User: The target is UPF0342 protein AWM75_06110 from Aerococcus urinaehominis.

Target sequence: MANIYDTVNKLELELREHEDFKALQVAMAAVLADQDAAALYEEFRSFQLDLQMKSQLGQDMSEDDVEAAKKLQDKMTANETIQTLLESEQKVSQLLDDINRIVTRPIQEVYQAGQTN

Starting minibinder: RRELIRRLRRMAEGSSSLVEPSLDRFEAIADKPPDEIDEGELIFAALRLGFDFVQALLEGEASDADDPEERDAERDDFLREVFELINRARRQ

Modelled complex:
Amino acid sequence: MANIYDTVNKLELELREHEDFKALQVAMAAVLADQDAAALYEEFRSFQLDLQMKSQLGQDMSEDDVEAAKKLQDKMTANETIQTLLESEQKVSQLLDDINRIVTRPIQEVYQAGQTN
Amino acid sequence: RRELIRRLRRMAEGSSSLVEPSLDRFEAIADKPPDEIDEGELIFAALRLGFDFVQALLEGEASDADDPEERDAERDDFLREVFELINRARRQ
């Protein structure tokens, strides 16, 4: 009988072989190999960091920030390599949410044991 | 704040199931006490949510779009509400 850590290690190995994870790896490699996609991805990361710094300094998001986000979204939507990366990230995120929901179900049941509804 | 989240969820319900996971993540972060909110995590989740919504609008546009100006106004409204939630979450 495997202990819980053996099971978690097996889950990692299965994740590495999962089609959604492999699609993410391929999509990221495609972004890094395409100079236009890589530059756009860096622009997205830079924008995110700029907003984070603005927020940490106590400044509100403004209409200028909305307009900047809108322009960046237009560029990202027009780039199929970036779109593929974002879609693959979403699928992996959904998979991880599903795994977390399943793994935490026994915990939820403990707190519901005192309730009948 | 809760009214804004309900409006966002209603908009997402009519668009794509892909938007709901992004909205769930954003809401979970935004519902934390202000001193527990990771600013970077909140902003990244907001930008991802906005992108997923635009993507869902474009996919729905191929099947049931009536007016390009109305679609653009929906994007503007969605982004404005997401950014307003960031401002309110930080101010608490």

Expert: All structures and binding outcomes here are predictions, with no measured affinities behind them.

User: What happens with the binder replacements L47F, Q55R and N87W? L47, on helix 3, nestles against target F44, F47, Q48 and L51. Q55 has no lasting contact, and N87, on helix 4, touches target D60 and hydrogen-bonds to the M61 backbone.

Expert: The candidate is predicted to bind far worse, and no reliable complex emerges. Aromatic rings may crowd the close-fitting sites at 47 and 87, though no replacement is isolated. The starting design remains the incumbent.

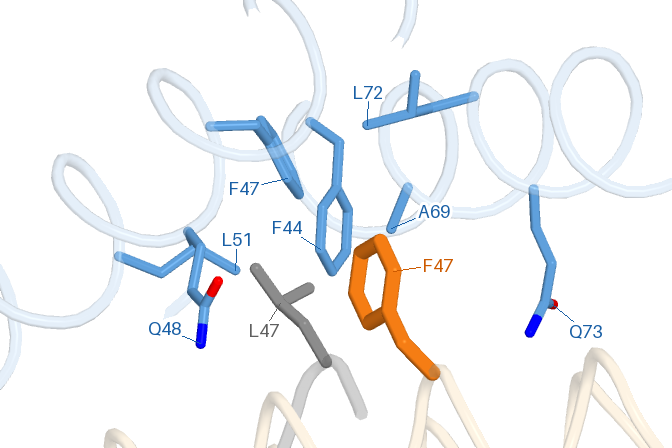
L47F near target F44, F47, Q48 and L51, with the old side chain gray, the new one orange and target residues blue. Only one of the repeated predictions is pictured each time, with dashes for its possible hydrogen bonds; the text counts only contacts that most of the models share.

User: And R25Y with R90Q? R25, on helix 2, forms a salt bridge with target D97. R90, on helix 4, pairs with target D60 and hydrogen-bonds to S55 and the Q59 backbone.

Expert: A large predicted loss, with the binder's placement uncertain. Both replacements remove a positive charge facing an aspartate, which plausibly weakens two widely separated anchors.

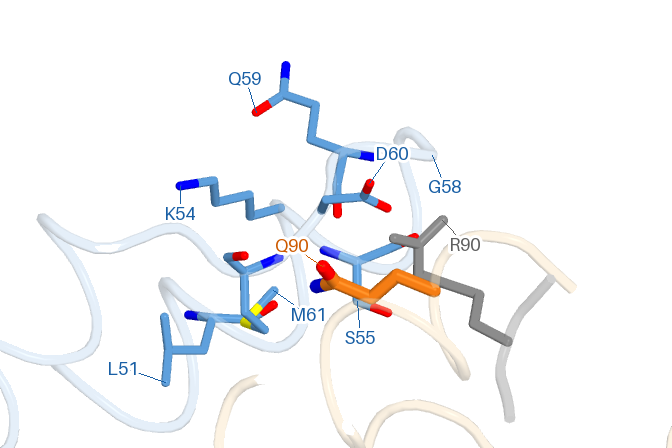
R90Q, laid onto the earlier pose, near target S55, Q59 and D60.

User: Binder F44, on helix 3, rests against target Q48. How does F44L do?

Expert: Predicted binding is improved, making this the incumbent. L44 keeps target Q48 and adds target F44, while binder F51 trades target L86 for F44 and Q73. The smaller side chain may let the helix settle more comfortably.

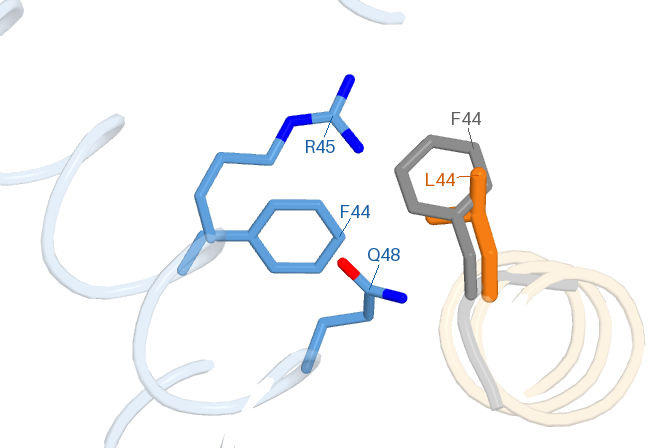
F44L beside target F44, R45 and Q48.

User: Binder F51, on the same helix, now touches target F44, Q73 and M76. What about F51Y?

Expert: It is superior by the score and is carried forward. Y51 lies against target M76, T77 and L86. Tyrosine keeps the ring for nonpolar packing, and its hydroxyl may suit the partly polar surroundings, although no new hydrogen bond appears.

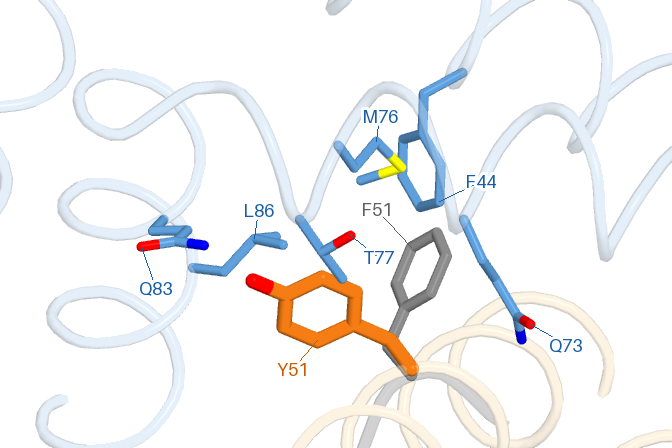
F51Y among target F44, Q73, M76, T77 and L86.

User: Consider R25S, E39Y and G50L. R25 pairs with target D97. On helix 3, E39 hydrogen-bonds to target S55 and Q56, and the G50 backbone to target Q73.

Expert: This candidate is predicted to bind worse. S25 and Y39 only graze target D97 and S55 respectively, and L50 leans on Q73. Binder Y51 and L79 gain contacts, but R48 stops packing against target L86. The lost polar bonds probably outweigh the gains.

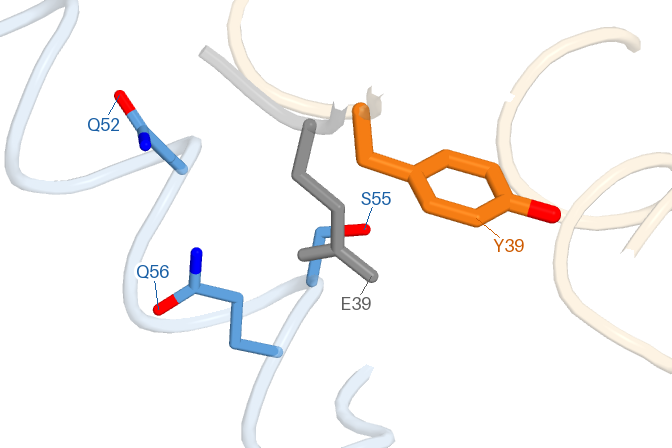
E39Y near target Q52, S55 and Q56.

User: What of R48M, R75Y and R80M? R48, on helix 3, touches target Q90 and bonds to the L86 backbone. On helix 4, R75 pairs with target D74 while close to positive K70, and R80 pairs with target E63.

Expert: Predicted binding is sharply reduced, leaving no trustworthy arrangement. Neutral side chains cannot form those salt bridges, a likely cost, but the blame cannot be apportioned.

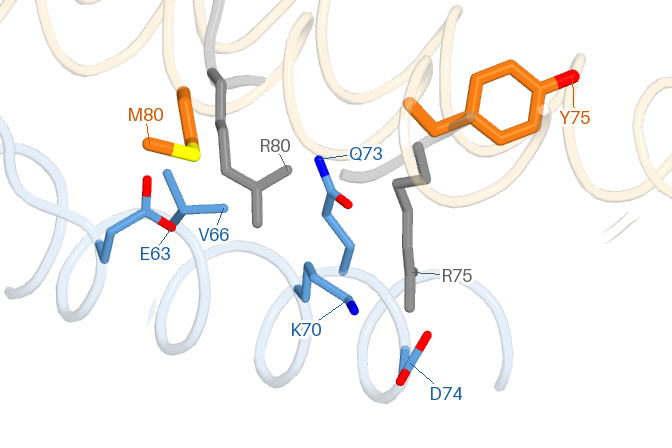
R75Y and R80M, laid onto the earlier pose, near target E63, K70 and D74.

User: How about E39L with L79P? E39 bonds to target S55 and Q56, while L79, on helix 4, contacts target V66, K70 and Q73.

Expert: The pair is far inferior by the score, with no dependable complex. Proline lacks the backbone NH a helix needs, so it is the likelier culprit, though E39L is not tested alone.

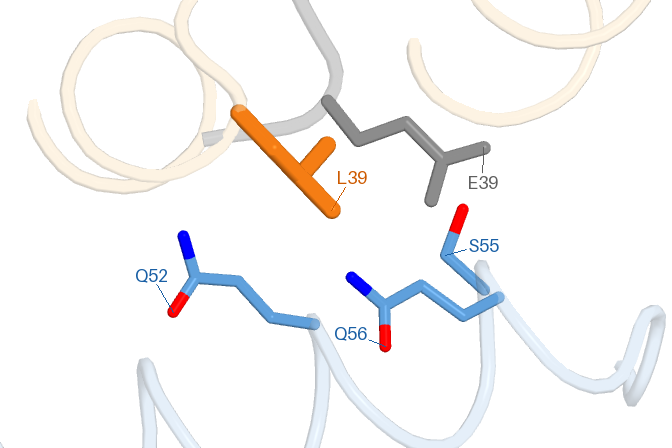
E39L near target Q52, S55 and Q56.

User: R80 lies against target E63 and forms a salt bridge with it. What does R80K do?

Expert: It brings a large predicted loss, and the binder finds no convincing position. Charge alone seems insufficient here: arginine's longer reach and broad, hydrogen-bonding tip may be what target E63 needs.

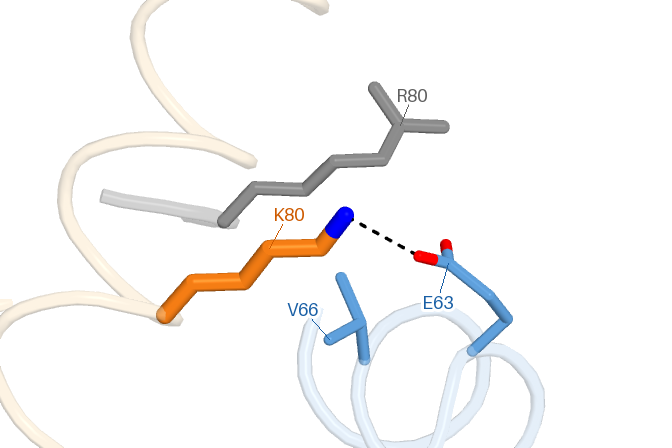
R80K near target E63 and V66.

User: Take L44F, D72M and R75V. L44 touches target F44 and Q48. D72, on helix 4, pairs with target K70, and R75 with target D74.

Expert: The combination is predicted to bind much worse, and its docking is unresolved. It undoes the favorable F44L, removes both charge pairs and introduces valine, a poor helix former. Any of these could contribute.

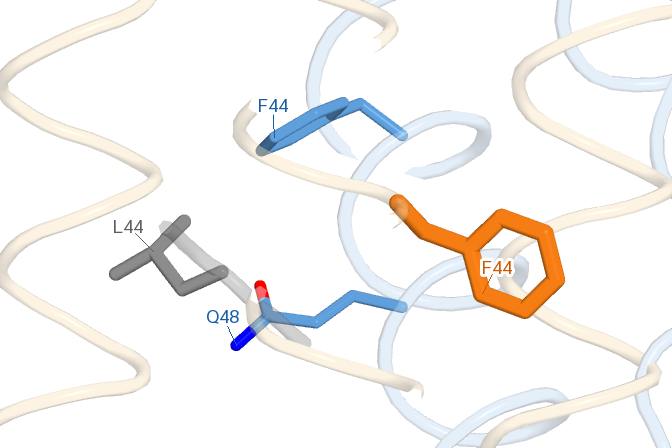
L44F, laid onto the earlier pose, beside target F44 and Q48.

User: And E41D with R75Q? E41, on helix 3, has no regular partner. R75 pairs with target D74 but also presses against K70.

Expert: A predicted gain, and both replacements enter the incumbent. Q75 hydrogen-bonds to target D74 and still touches K70, now without repulsion, while D41 stays off the interface. The backbone bond to target Q73 passes from binder G50 to L47. Relief of the charge clash is a plausible cause, though it is not isolated.

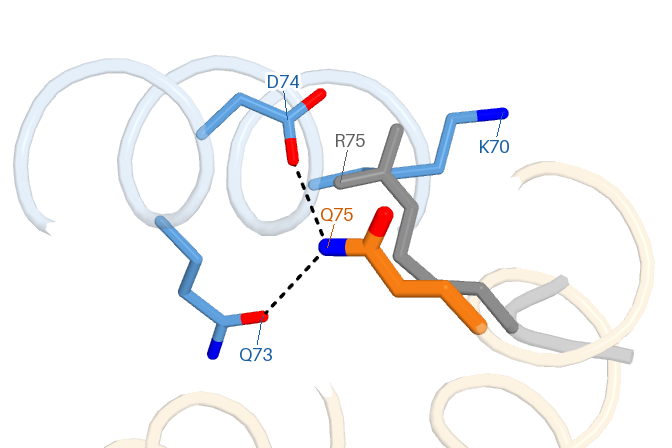
R75Q beside target K70, Q73 and D74.

User: G50 now only brushes target Q73, and L58, further along helix 3, touches target T77. What follows from G50Y and L58I?

Expert: Predicted binding is greatly reduced. Y50 presses on target Q73 and I58 keeps T77, but binder Y51 loses target T77 and binder Q75 loses target K70. Other contacts form, so the size of the loss is not fully explained; a bulky residue at 50 may displace its neighbors.

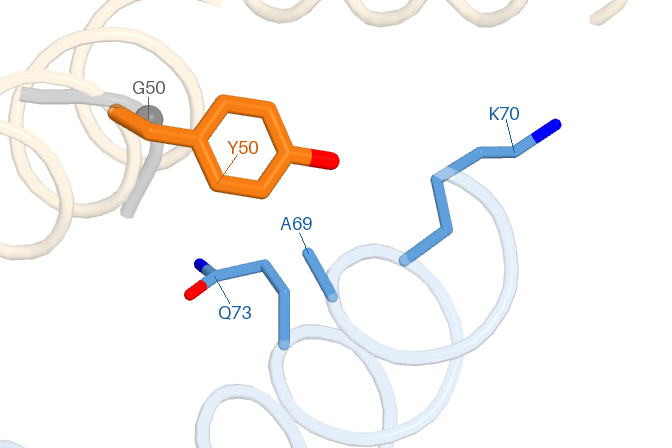
G50Y near target A69, K70 and Q73.

User: What about L79F with F83P? L79 contacts target A69, K70 and Q73. F83, also on helix 4, covers target M61, D65, V66 and A69.

Expert: This is far inferior by the score, and no binding mode is credible. Proline probably distorts the helix while removing a broad packing surface, obscuring whatever L79F does.

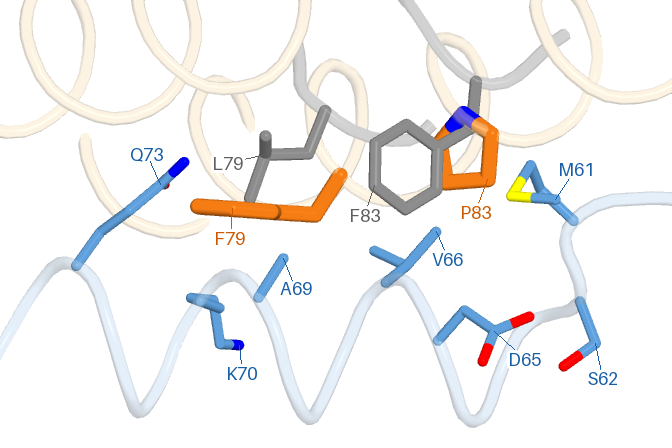
L79F and F83P, laid onto the earlier pose, near target M61, V66, A69 and K70.

User: How does G50S fare, given glycine's marginal contact with target Q73?

Expert: Predicted binding is essentially unchanged, so the incumbent keeps glycine. S50 likewise skims target Q73, and binder L47 loses its backbone bond there. A small side chain appears tolerated without adding anything.

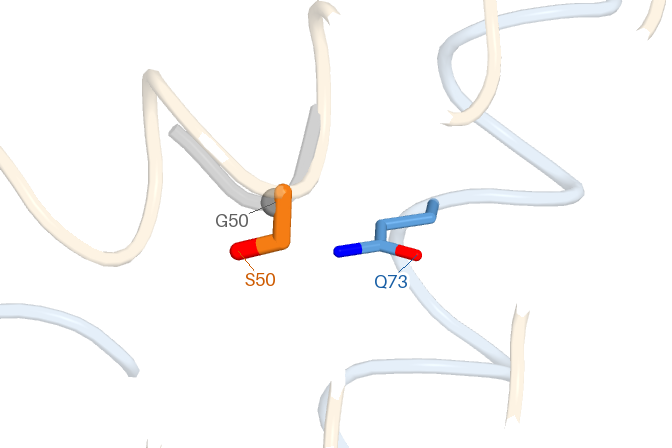
G50S beside target Q73.

User: Consider R1S, P21Q and L44H. R1, at the binder's tip, has no stable contact. P21, on helix 2, grazes target Q90 and Q94, and L44 touches target F44 and Q48.

Expert: The candidate is predicted to bind better and becomes the incumbent. H44 retains only target Q48, S1 and Q21 add no firm contacts, and binder L18 now reaches target Q90. Removing proline may steady helix 2, but the contacts do not settle which replacement helps.

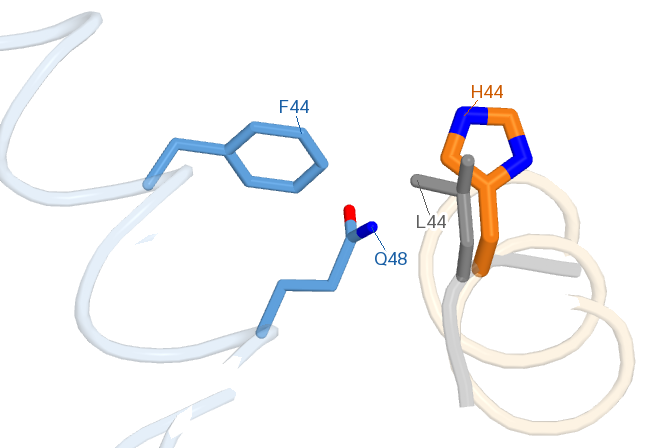
L44H beside target F44 and Q48.

User: And L79Y with F83I? L79 touches target K70 and Q73, while F83 spans target L51, M61, D65, V66 and A69.

Expert: The predicted loss is large, with no well-defined complex. Isoleucine may not fill the space the ring occupies, and tyrosine may be too big at 79; the effects cannot be separated.

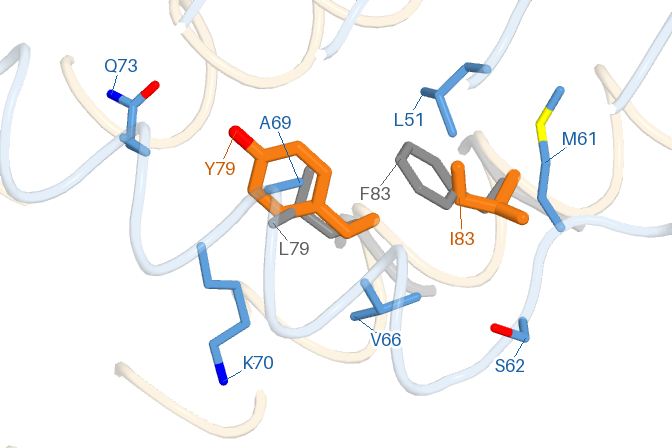
L79Y and F83I near target L51, M61, V66, A69 and K70.

User: What of E39K, R48Q and R80L? E39 bonds to target S55. R48 engages target E89, Q90 and the L86 backbone, and R80 contacts target E63 and V66.

Expert: Predicted binding is severely reduced, and the pose is unreliable. Since even lysine is disfavored at 80, R80L could suffice, and losing the R48 salt bridge may compound it.

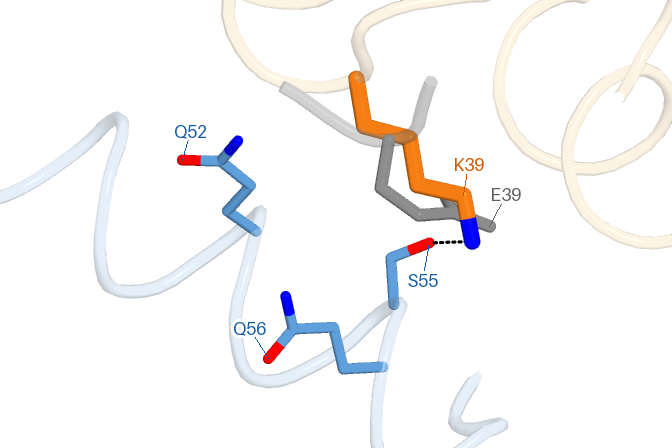
E39K near target Q52, S55 and Q56.

User: G60 sits in a binder loop with no consistent target contact. What does G60A do?

Expert: It is about level by the score and is not kept. A60 also stays clear of the target, which probably explains the tie. A hydrogen bond to target Q90 merely shifts from binder R48 to R25.

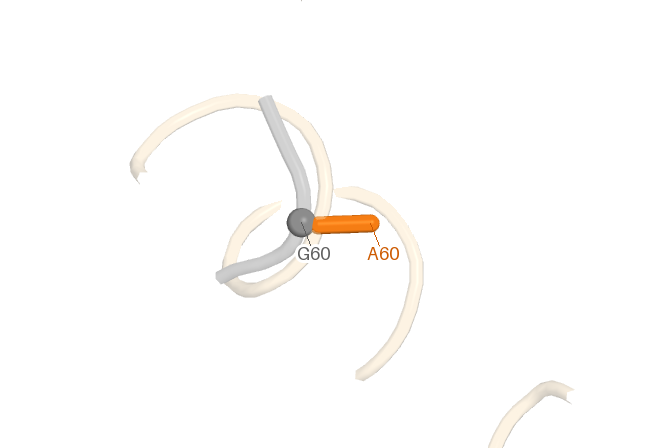
G60A, with no target residue close enough to draw.

User: How about E39M, Q55M and D76R? E39 bonds to target S55 and touches Q56, and Q55 grazes target T77 and Q83. D76, on helix 4, pairs with target K70 but lies near negative E67.

Expert: Predicted binding is improved, and all three are kept. M55 lies against target T77 and Q83. R76 forms a salt bridge with target E67, though it now faces a like charge in K70. M39 scarcely reaches target S55, suggesting the glutamate's bond is dispensable here. The added packing and new charge pair may both help.

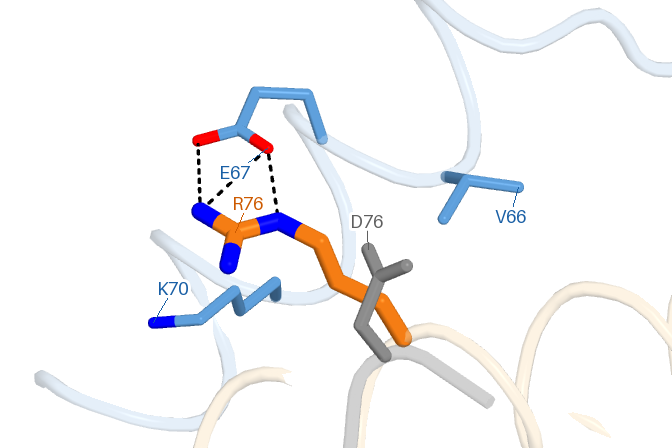
D76R near target V66, E67 and K70.

User: Which design is best overall?

Expert: That candidate, which is predicted to bind far better than the start and has a confidently modelled interface. It carries R1S, P21Q, E39M, E41D, F44H, F51Y, Q55M, R75Q and D76R.

Its sequence: SRELIRRLRRMAEGSSSLVEQSLDRFEAIADKPPDEIDMGDLIHAALRLGYDFVMALLEGEASDADDPEERDAEQRDFLREVFELINRARRQ

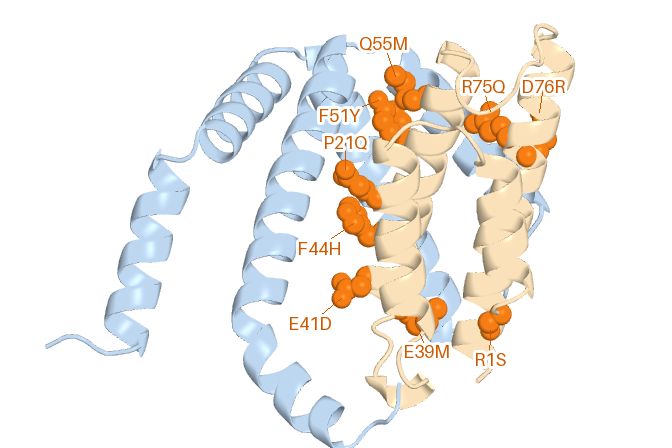
The final complex, with the target pale blue, the binder pale orange and side chains that differ from the start as orange spheres.

User: So what does this target want from a binder?

Expert: The predictions favor nonpolar packing from helices 3 and 4, bordered by arginines. Binder L47 sits against target F44, F47 and L51, binder Y51 against target M76, T77 and L86, and binder L79 and F83 along the target's M61 to K70 stretch. Tyrosine is preferred to phenylalanine at 51, and leucine to phenylalanine at 44, where histidine also serves.

Binder R80, facing target E63, is the clearest requirement, since even lysine is disfavored. Binder R25, R48 and R90, facing target D97, E89 and D60, also look worth keeping, although they change only in combinations. The same caution applies to glutamine at 75 near target K70 and D74, arginine at 76 opposite target E67, and methionine at 55 against target T77 and Q83.

The predictions argue against prolines in helix 4, bulky residues at 50, larger rings at 47 or 79, and giving up the ring at 83, all inferred from grouped replacements. Above all, they favor preserving the arginines that meet the target's acidic residues, except at 75, where a like charge lies alongside.